Side-chain substitutions in a nanobody directed at a Psychrobacter thioredoxin family protein

The starting design was a 119-residue nanobody that lay against a thioredoxin family protein from Psychrobacter, touching it with all three CDR loops and part of the framework.

Target sequence: MHNGNNIKALRARIIEASPNLCSAESSDKWWLLGTSGCHLCEIAEQLMVRFQSVQPITYENVDIADFNEDLMMEFATTIPVILTPSKRLDYPFSVMDLQQLLAHN

Starting nanobody: QVQLVESGGGLVQAGGSLRLSCAASGYTSSILTIGWYRQAPGKERELVAGILVPAGITYYADSVKGRFTISRDNAKNTVYLQMNSLKPEDTAVYYCAARDNTPGGPTYWGQGTQVTVSS

Predicted structure:
Amino acid sequence: MHNGNNIKALRARIIEASPNLCSAESSDKWWLLGTSGCHLCEIAEQLMVRFQSVQPITYENVDIADFNEDLMMEFATTIPVILTPSKRLDYPFSVMDLQQLLAHN
Amino acid sequence: QVQLVESGGGLVQAGGSLRLSCAASGYTSSILTIGWYRQAPGKERELVAGILVPAGITYYADSVKGRFTISRDNAKNTVYLQMNSLKPEDTAVYYCAARDNTPGGPTYWGQGTQVTVSS
Repeated sequence: MHNGNNIKALRARIIEASPNLCSAESSDKWWLLGTSGCHLCEIAEQLMVRFQSVQPITYENVDIADFNEDLMMEFATTIPVILTPSKRLDYPFSVMDLQQLLAHN
Repeated sequence: QVQLVESGGGLVQAGGSLRLSCAASGYTSSILTIGWYRQAPGKERELVAGILVPAGITYYADSVKGRFTISRDNAKNTVYLQMNSLKPEDTAVYYCAARDNTPGGPTYWGQGTQVTVSS
């Protein structure tokens, strides 16, 4: 179970490591952490696109190849990962898991 | 089926060096990460160093940064861990591990090789 303050701090660390992210533009978005060449990340994104078509969420892909070593140690063996502003969800996840993630603001 | 076989462990004095090898055989075309974990007596297994294969990016735990170097020889399907300036706290069983494109953490594990650093 993830603490919301811990997730805010984690997202701040990721913004520092990811030059393509802007904190103002990304502050409310869900992030799908992954990398090129990750087949599970492609499957996870297909699920996210389907979920987004029927639920009011926005998401952004975040490539862990840009991360510093501490973040890489955290995510290289766990991607694909969804980070909301307050919650973390590691693959595997289903539509039900995404619905619960959305319901628990 | 991917099989990982470690070698190069042993007994070494503090300040010494060892080079671990991890020979991979079988199906390796879908490997996402490959790296080294270690487990000391009474402790949880911890990630030491790894390679994010598609990008070719290496990463290290703080405790080994500057002392250990991971590398990969694609022609030999072998991953190496060069361990320099060894300390007694590096004593552990070292495991080669690989993650393919299946859910969760590393999918394949070697049997482990013992590294013992004496003071």

Residues are numbered sequentially along each chain, not by an antibody scheme. In CDR1, L32 rested on the target's C38 and I79, and T33 on its A76. In CDR2, L52, P54, I57 and Y59 covered a largely nonpolar surface including the target's T35, G37, I64, A65, M72 and M73. From CDR3, R99 and N101 formed hydrogen bonds to the target backbone, while framework K65 made a salt bridge with the target's E69. All structures and changes in binding described here were computed, and none was measured. Each trial altered the best nanobody so far, called the current lead.

In the first trial, the effect of T107->V was to raise predicted binding. Neither side chain at this CDR3 position kept steady contact with the target. Elsewhere, the binder's N101 gained a hydrogen bond to the backbone of target G37 and contact with C38, while some contacts with target A76, T77 and Y91 were lost. An indirect effect on the loop was plausible but unproven. The substitution was carried forward.

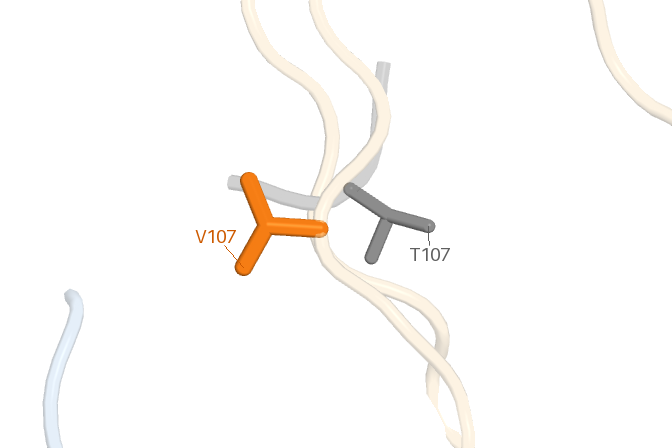
T107->V, with no target residue near enough to draw; close-ups show the old side chain in gray, the new one in orange and target residues in blue. The close-ups each come from a single predicted structure, whose polar contacts are dashed; the discussion ignores those that don't recur across predictions.

With T33->I, predicted binding came out far weaker than for the current lead. This CDR1 threonine had only grazed the target's A76 and T77, whereas isoleucine rested against A76. The added contact did not explain so large a decline, and threonine was retained.

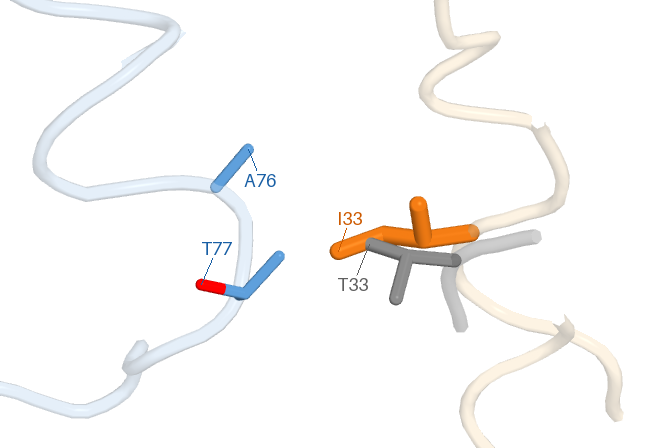
T33->I beside target residues A76 and T77.

The next trial made L52->V, and modelled binding dropped. Leucine had reached from CDR2 to the target's T35, I64 and M72. Valine, one carbon shorter, only brushed T35, M72 and A76, suggesting that it could not fill this nonpolar patch. The salt bridge from binder K65 to target E69 also disappeared.

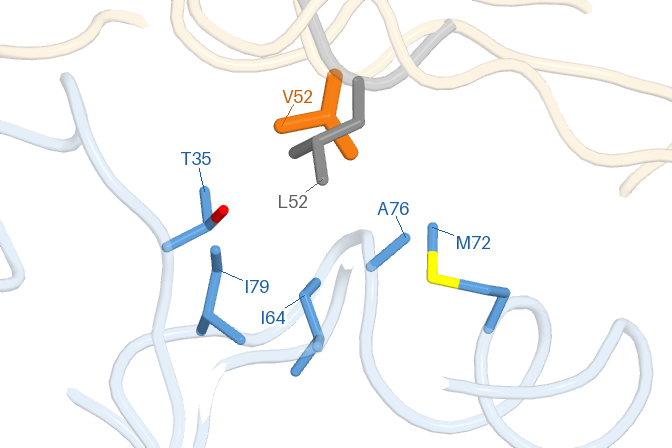
L52->V with target residues T35, I64, M72, A76 and I79.

When the binder carried L32->M, it was expected to bind less strongly. Methionine kept leucine's contact with target C38 and added I79, although binder P103 parted from target H39. The contacts gave no clear cause, but a flexible chain may have suited the site less well than branched leucine.

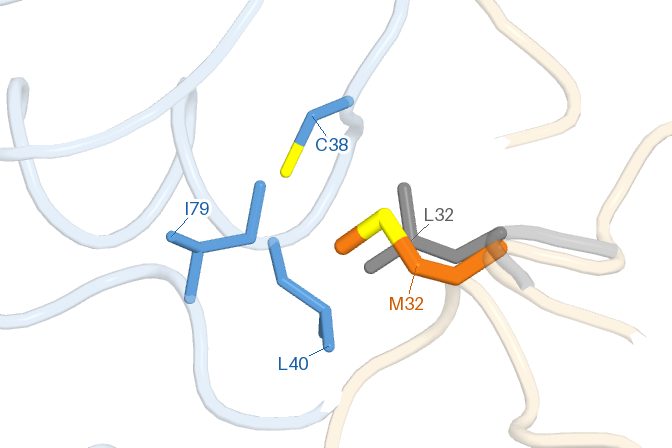
L32->M near target residues C38, L40 and I79.

The model indicated that T33->I together with N101->R greatly weakened the interface. No reliable bound arrangement emerged, so new contacts could not be assigned. In the current lead, N101 had formed hydrogen bonds to the backbone of target G37 and H39, which the much longer arginine might not reproduce. Since T33->I was already damaging alone, however, the arginine's share remained unknown.

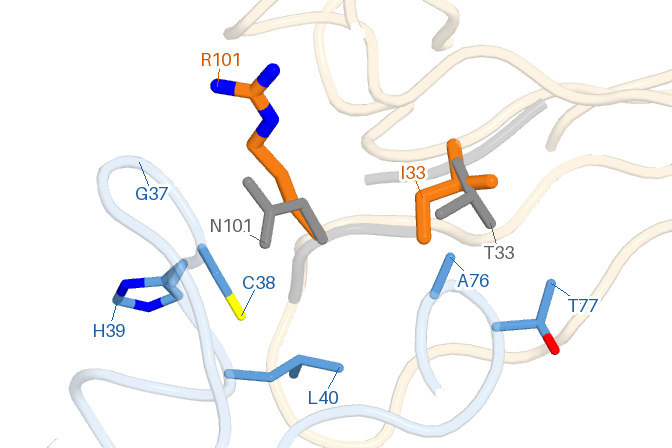
T33->I and N101->R laid onto the earlier design's pose, with target residues G37, C38, H39, L40, A76 and T77.

The binder bearing Y59->M performed much like the current lead in the prediction. Methionine touched the same target residues as this CDR2 tyrosine, namely E69, M72, M73 and A76. A long nonpolar chain could apparently stand in for the ring, but it offered no advantage and was not adopted.

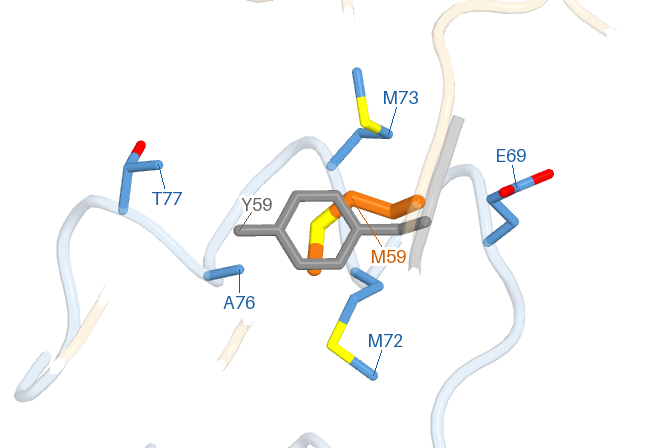
Y59->M against target residues E69, M72, M73, A76 and T77.

What L32->Y did was to reduce predicted binding sharply. Leucine had sat against target C38, whereas the tyrosine variant could not be placed on the target with confidence. The ring may have been too bulky for that space.

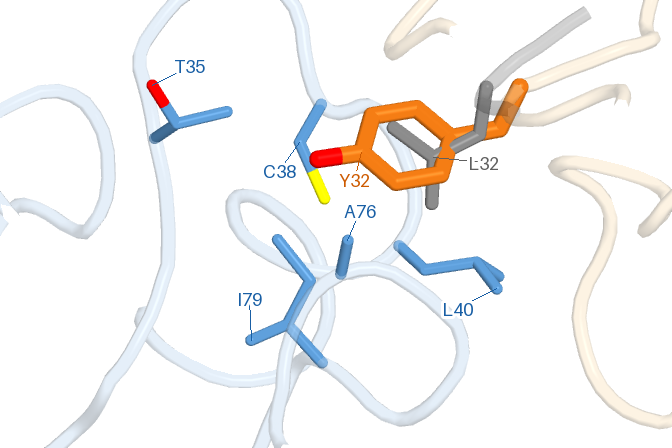
L32->Y among target residues T35, C38, L40, A76 and I79.

With R99->M and N101->V combined, computed binding came out far below that of the current lead, and the complex had no dependable geometry. R99 had donated hydrogen bonds to the backbone of target T77 and I79, and N101 had bonded to that of G37 and H39. Neither nonpolar replacement could do so through its side chain, a likely cause, although the two effects could not be separated.

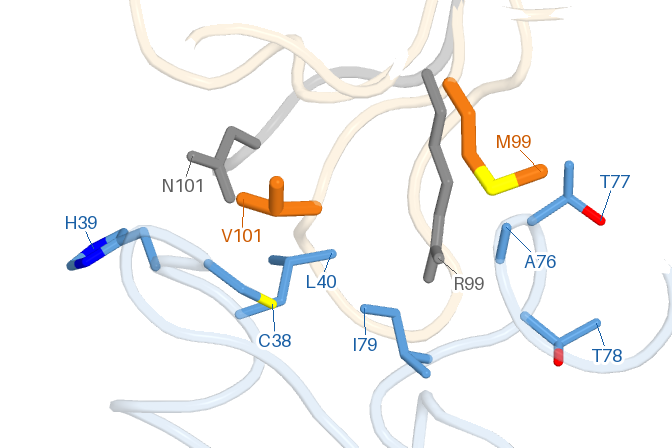
R99->M and N101->V laid onto the earlier design's pose, with target residues C38, H39, L40 and A76 to I79.

Another trial introduced Y59->R, and modelled binding fell steeply. The model found no convincing placement for this variant. Although the target's acidic E69 lay nearby, tyrosine had also covered M72, M73 and A76, a nonpolar surface that probably accommodated a charge poorly.

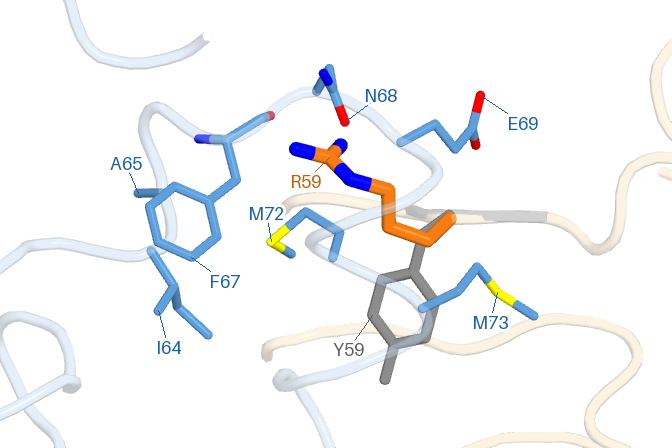
Y59->R laid onto the earlier design's pose, with target residues I64, A65, F67, N68, E69, M72 and M73.

Once altered by P54->H, the binder was expected to hold the target less strongly. Histidine kept proline's contact with target G37 and added S36, but binder L52 lost target M72 and binder P103 lost target H39. Proline's rigidity may have mattered more to CDR2 than the extra contact.

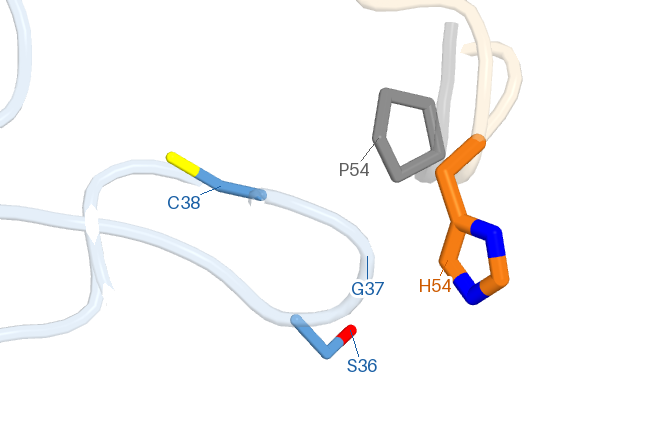
P54->H beside target residues S36, G37 and C38.

According to the model, Y59->L weakened the interface. Leucine still touched the target's E69, M72 and M73 but no longer reached A76. Because tyrosine and methionine both spanned that distance, the position appeared to need length as well as nonpolar character.

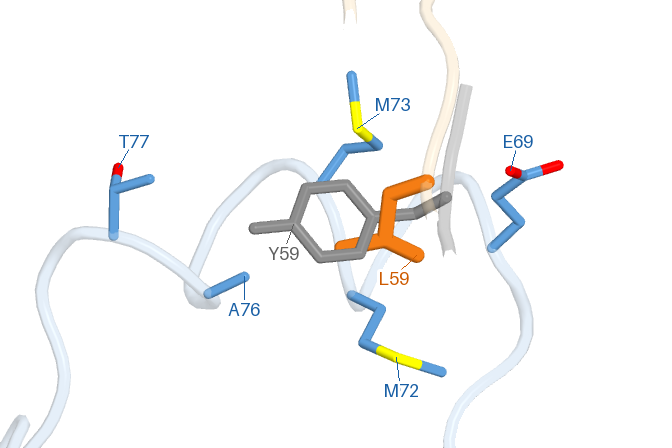
Y59->L with target residues E69, M72, M73, A76 and T77.

The binder bearing L32->N fell far short of the current lead in predicted binding. Asparagine only skimmed the target's C38, L40 and I79, and binder N101 lost both its hydrogen bond to target G37 and its contact with C38. The amide resembled leucine in size, so its polarity was the likelier mismatch with these hydrophobic neighbours.

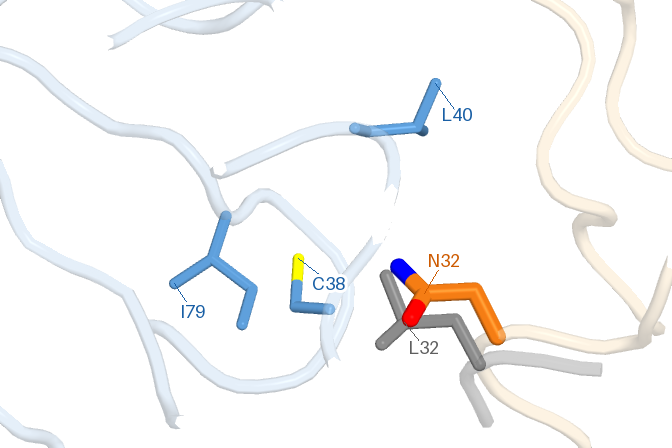
L32->N near target residues C38, L40 and I79.

The effect of I57->R was to strengthen predicted binding. Isoleucine had lain against the target's A65 and M72. Arginine preserved the M72 contact and formed hydrogen bonds to the backbone of A65 and F67, its long stem and polar tip apparently suiting a place where nonpolar surface adjoined available carbonyl groups. Although binder K65 lost its salt bridge to target E69, this variant became the current lead.

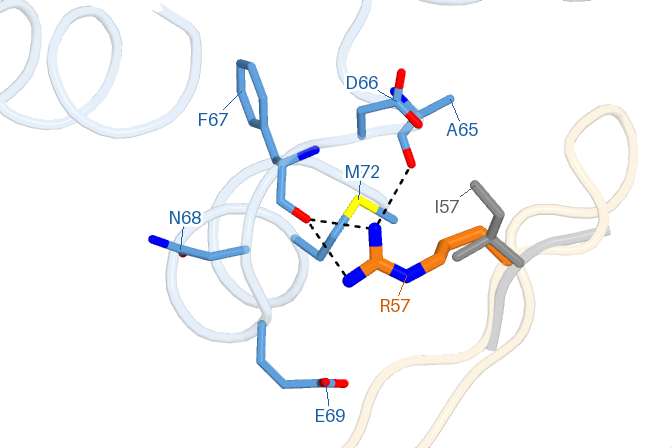
I57->R with target residues A65 to E69 and M72.

With S30->G, computed binding came out about equal to that of the current lead. This CDR1 serine had made only glancing contact with target H39, and glycine made no lasting contact. The side chain seemed to contribute little, and the change was not kept.

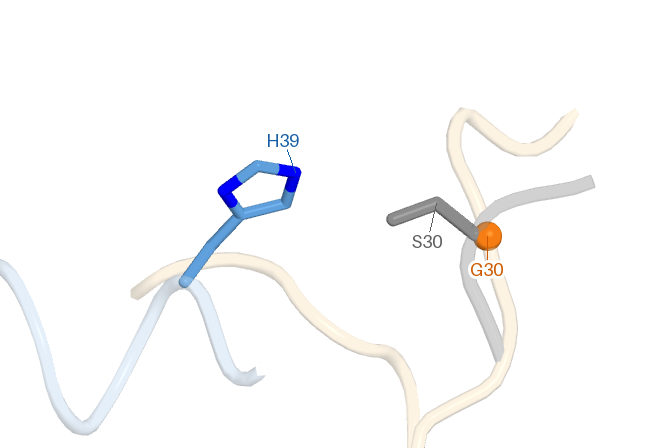
S30->G near target residue H39.

A further trial made R99->T, and binding dropped in the model. Threonine touched target T77, but arginine's hydrogen bonds to the backbone of T77 and I79 were gone. The shorter side chain, though polar, presumably could not reach those carbonyls.

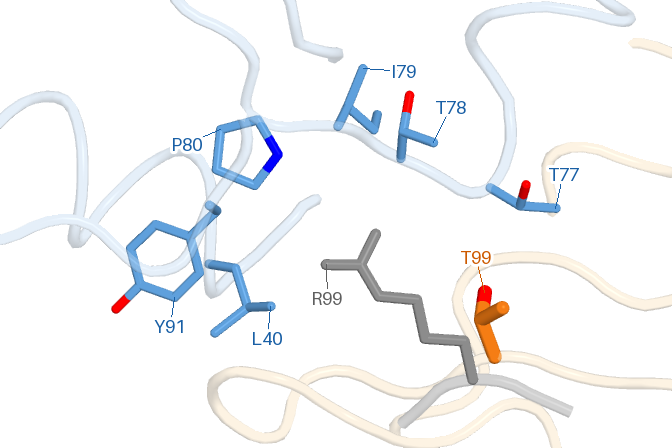
R99->T with target residues L40, T77 to P80 and Y91.

Carrying both A55->I and D100->M, the binder was expected to bind more strongly. In CDR2, isoleucine settled against target A65, which alanine had scarcely reached. In CDR3, methionine, like the aspartate before it, only grazed target L40, and other contacts shifted in both directions. Fuller nonpolar contact or removal of a charge near L40 could have helped, but neither substitution was tested alone. Both were carried forward.

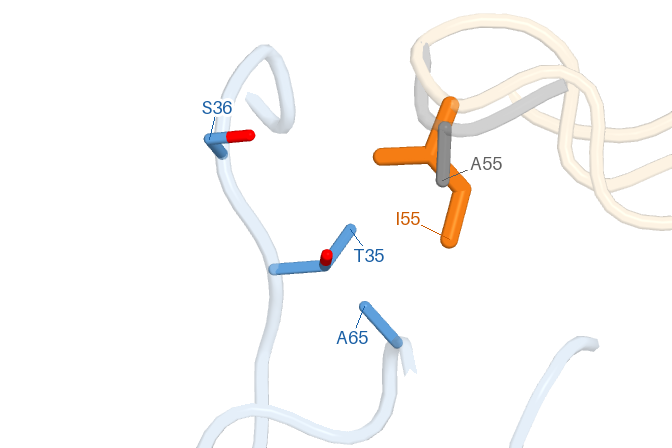
A55->I beside target residues T35, S36 and A65.

The model indicated that R57->F weakened the interface. By this stage arginine also formed a salt bridge with target E69. Phenylalanine kept the M72 contact but lost that bridge and the hydrogen bonds to target A65 and F67. Together with the earlier isoleucine, this suggested that nonpolar contact alone left the site's polar groups unused. Arginine was retained.

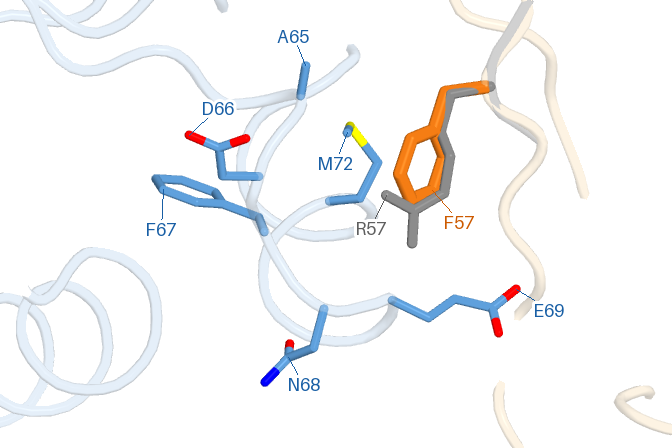
R57->F with target residues A65 to E69 and M72.

The best design overall combined T107->V, I57->R, A55->I and D100->M. It was predicted to bind far better than the starting design, with a confidently modelled interface.

Final nanobody: QVQLVESGGGLVQAGGSLRLSCAASGYTSSILTIGWYRQAPGKERELVAGILVPIGRTYYADSVKGRFTISRDNAKNTVYLQMNSLKPEDTAVYYCAARMNTPGGPVYWGQGTQVTVSS

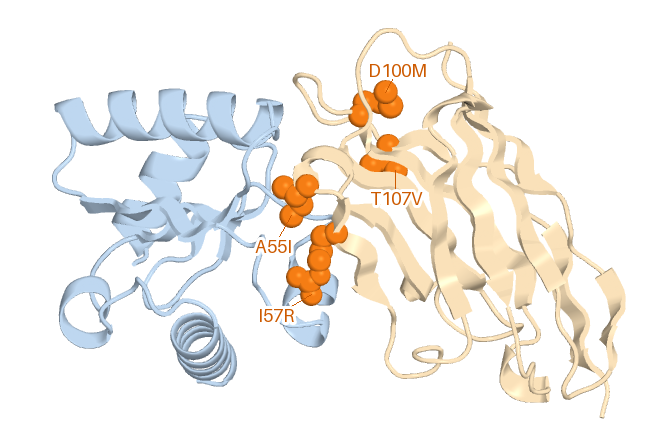
The final complex, with the target in pale blue, the binder in pale orange and side chains that differ from the start as orange spheres.

Taken together, the predictions favored closely fitted nonpolar side chains flanked by hydrogen bonds to the target's backbone. Leucine was preferred at binder position 32, against target C38 and L40, and at 52, against T35 and I64. Position 59 needed a long uncharged side chain, tyrosine or methionine, across target M72, M73 and A76. Arginine was favored at binder position 57, reaching the backbone of target A65 and F67 and the charge of E69, and at 99, reaching the backbone of T77 and I79. Binder N101 bonded to the target's G37 and H39, although it was never varied alone. Binder I55 and M100 were supported only as a pair, and V107 seemed to act indirectly.

The predictions argued against shortening binder residues 52 or 99, putting leucine or arginine at 59, placing methionine, tyrosine or asparagine at 32, or leaving 57 purely nonpolar. They also favored keeping the binder's T33 and P54, where larger replacements added contact with the target yet lowered predicted binding.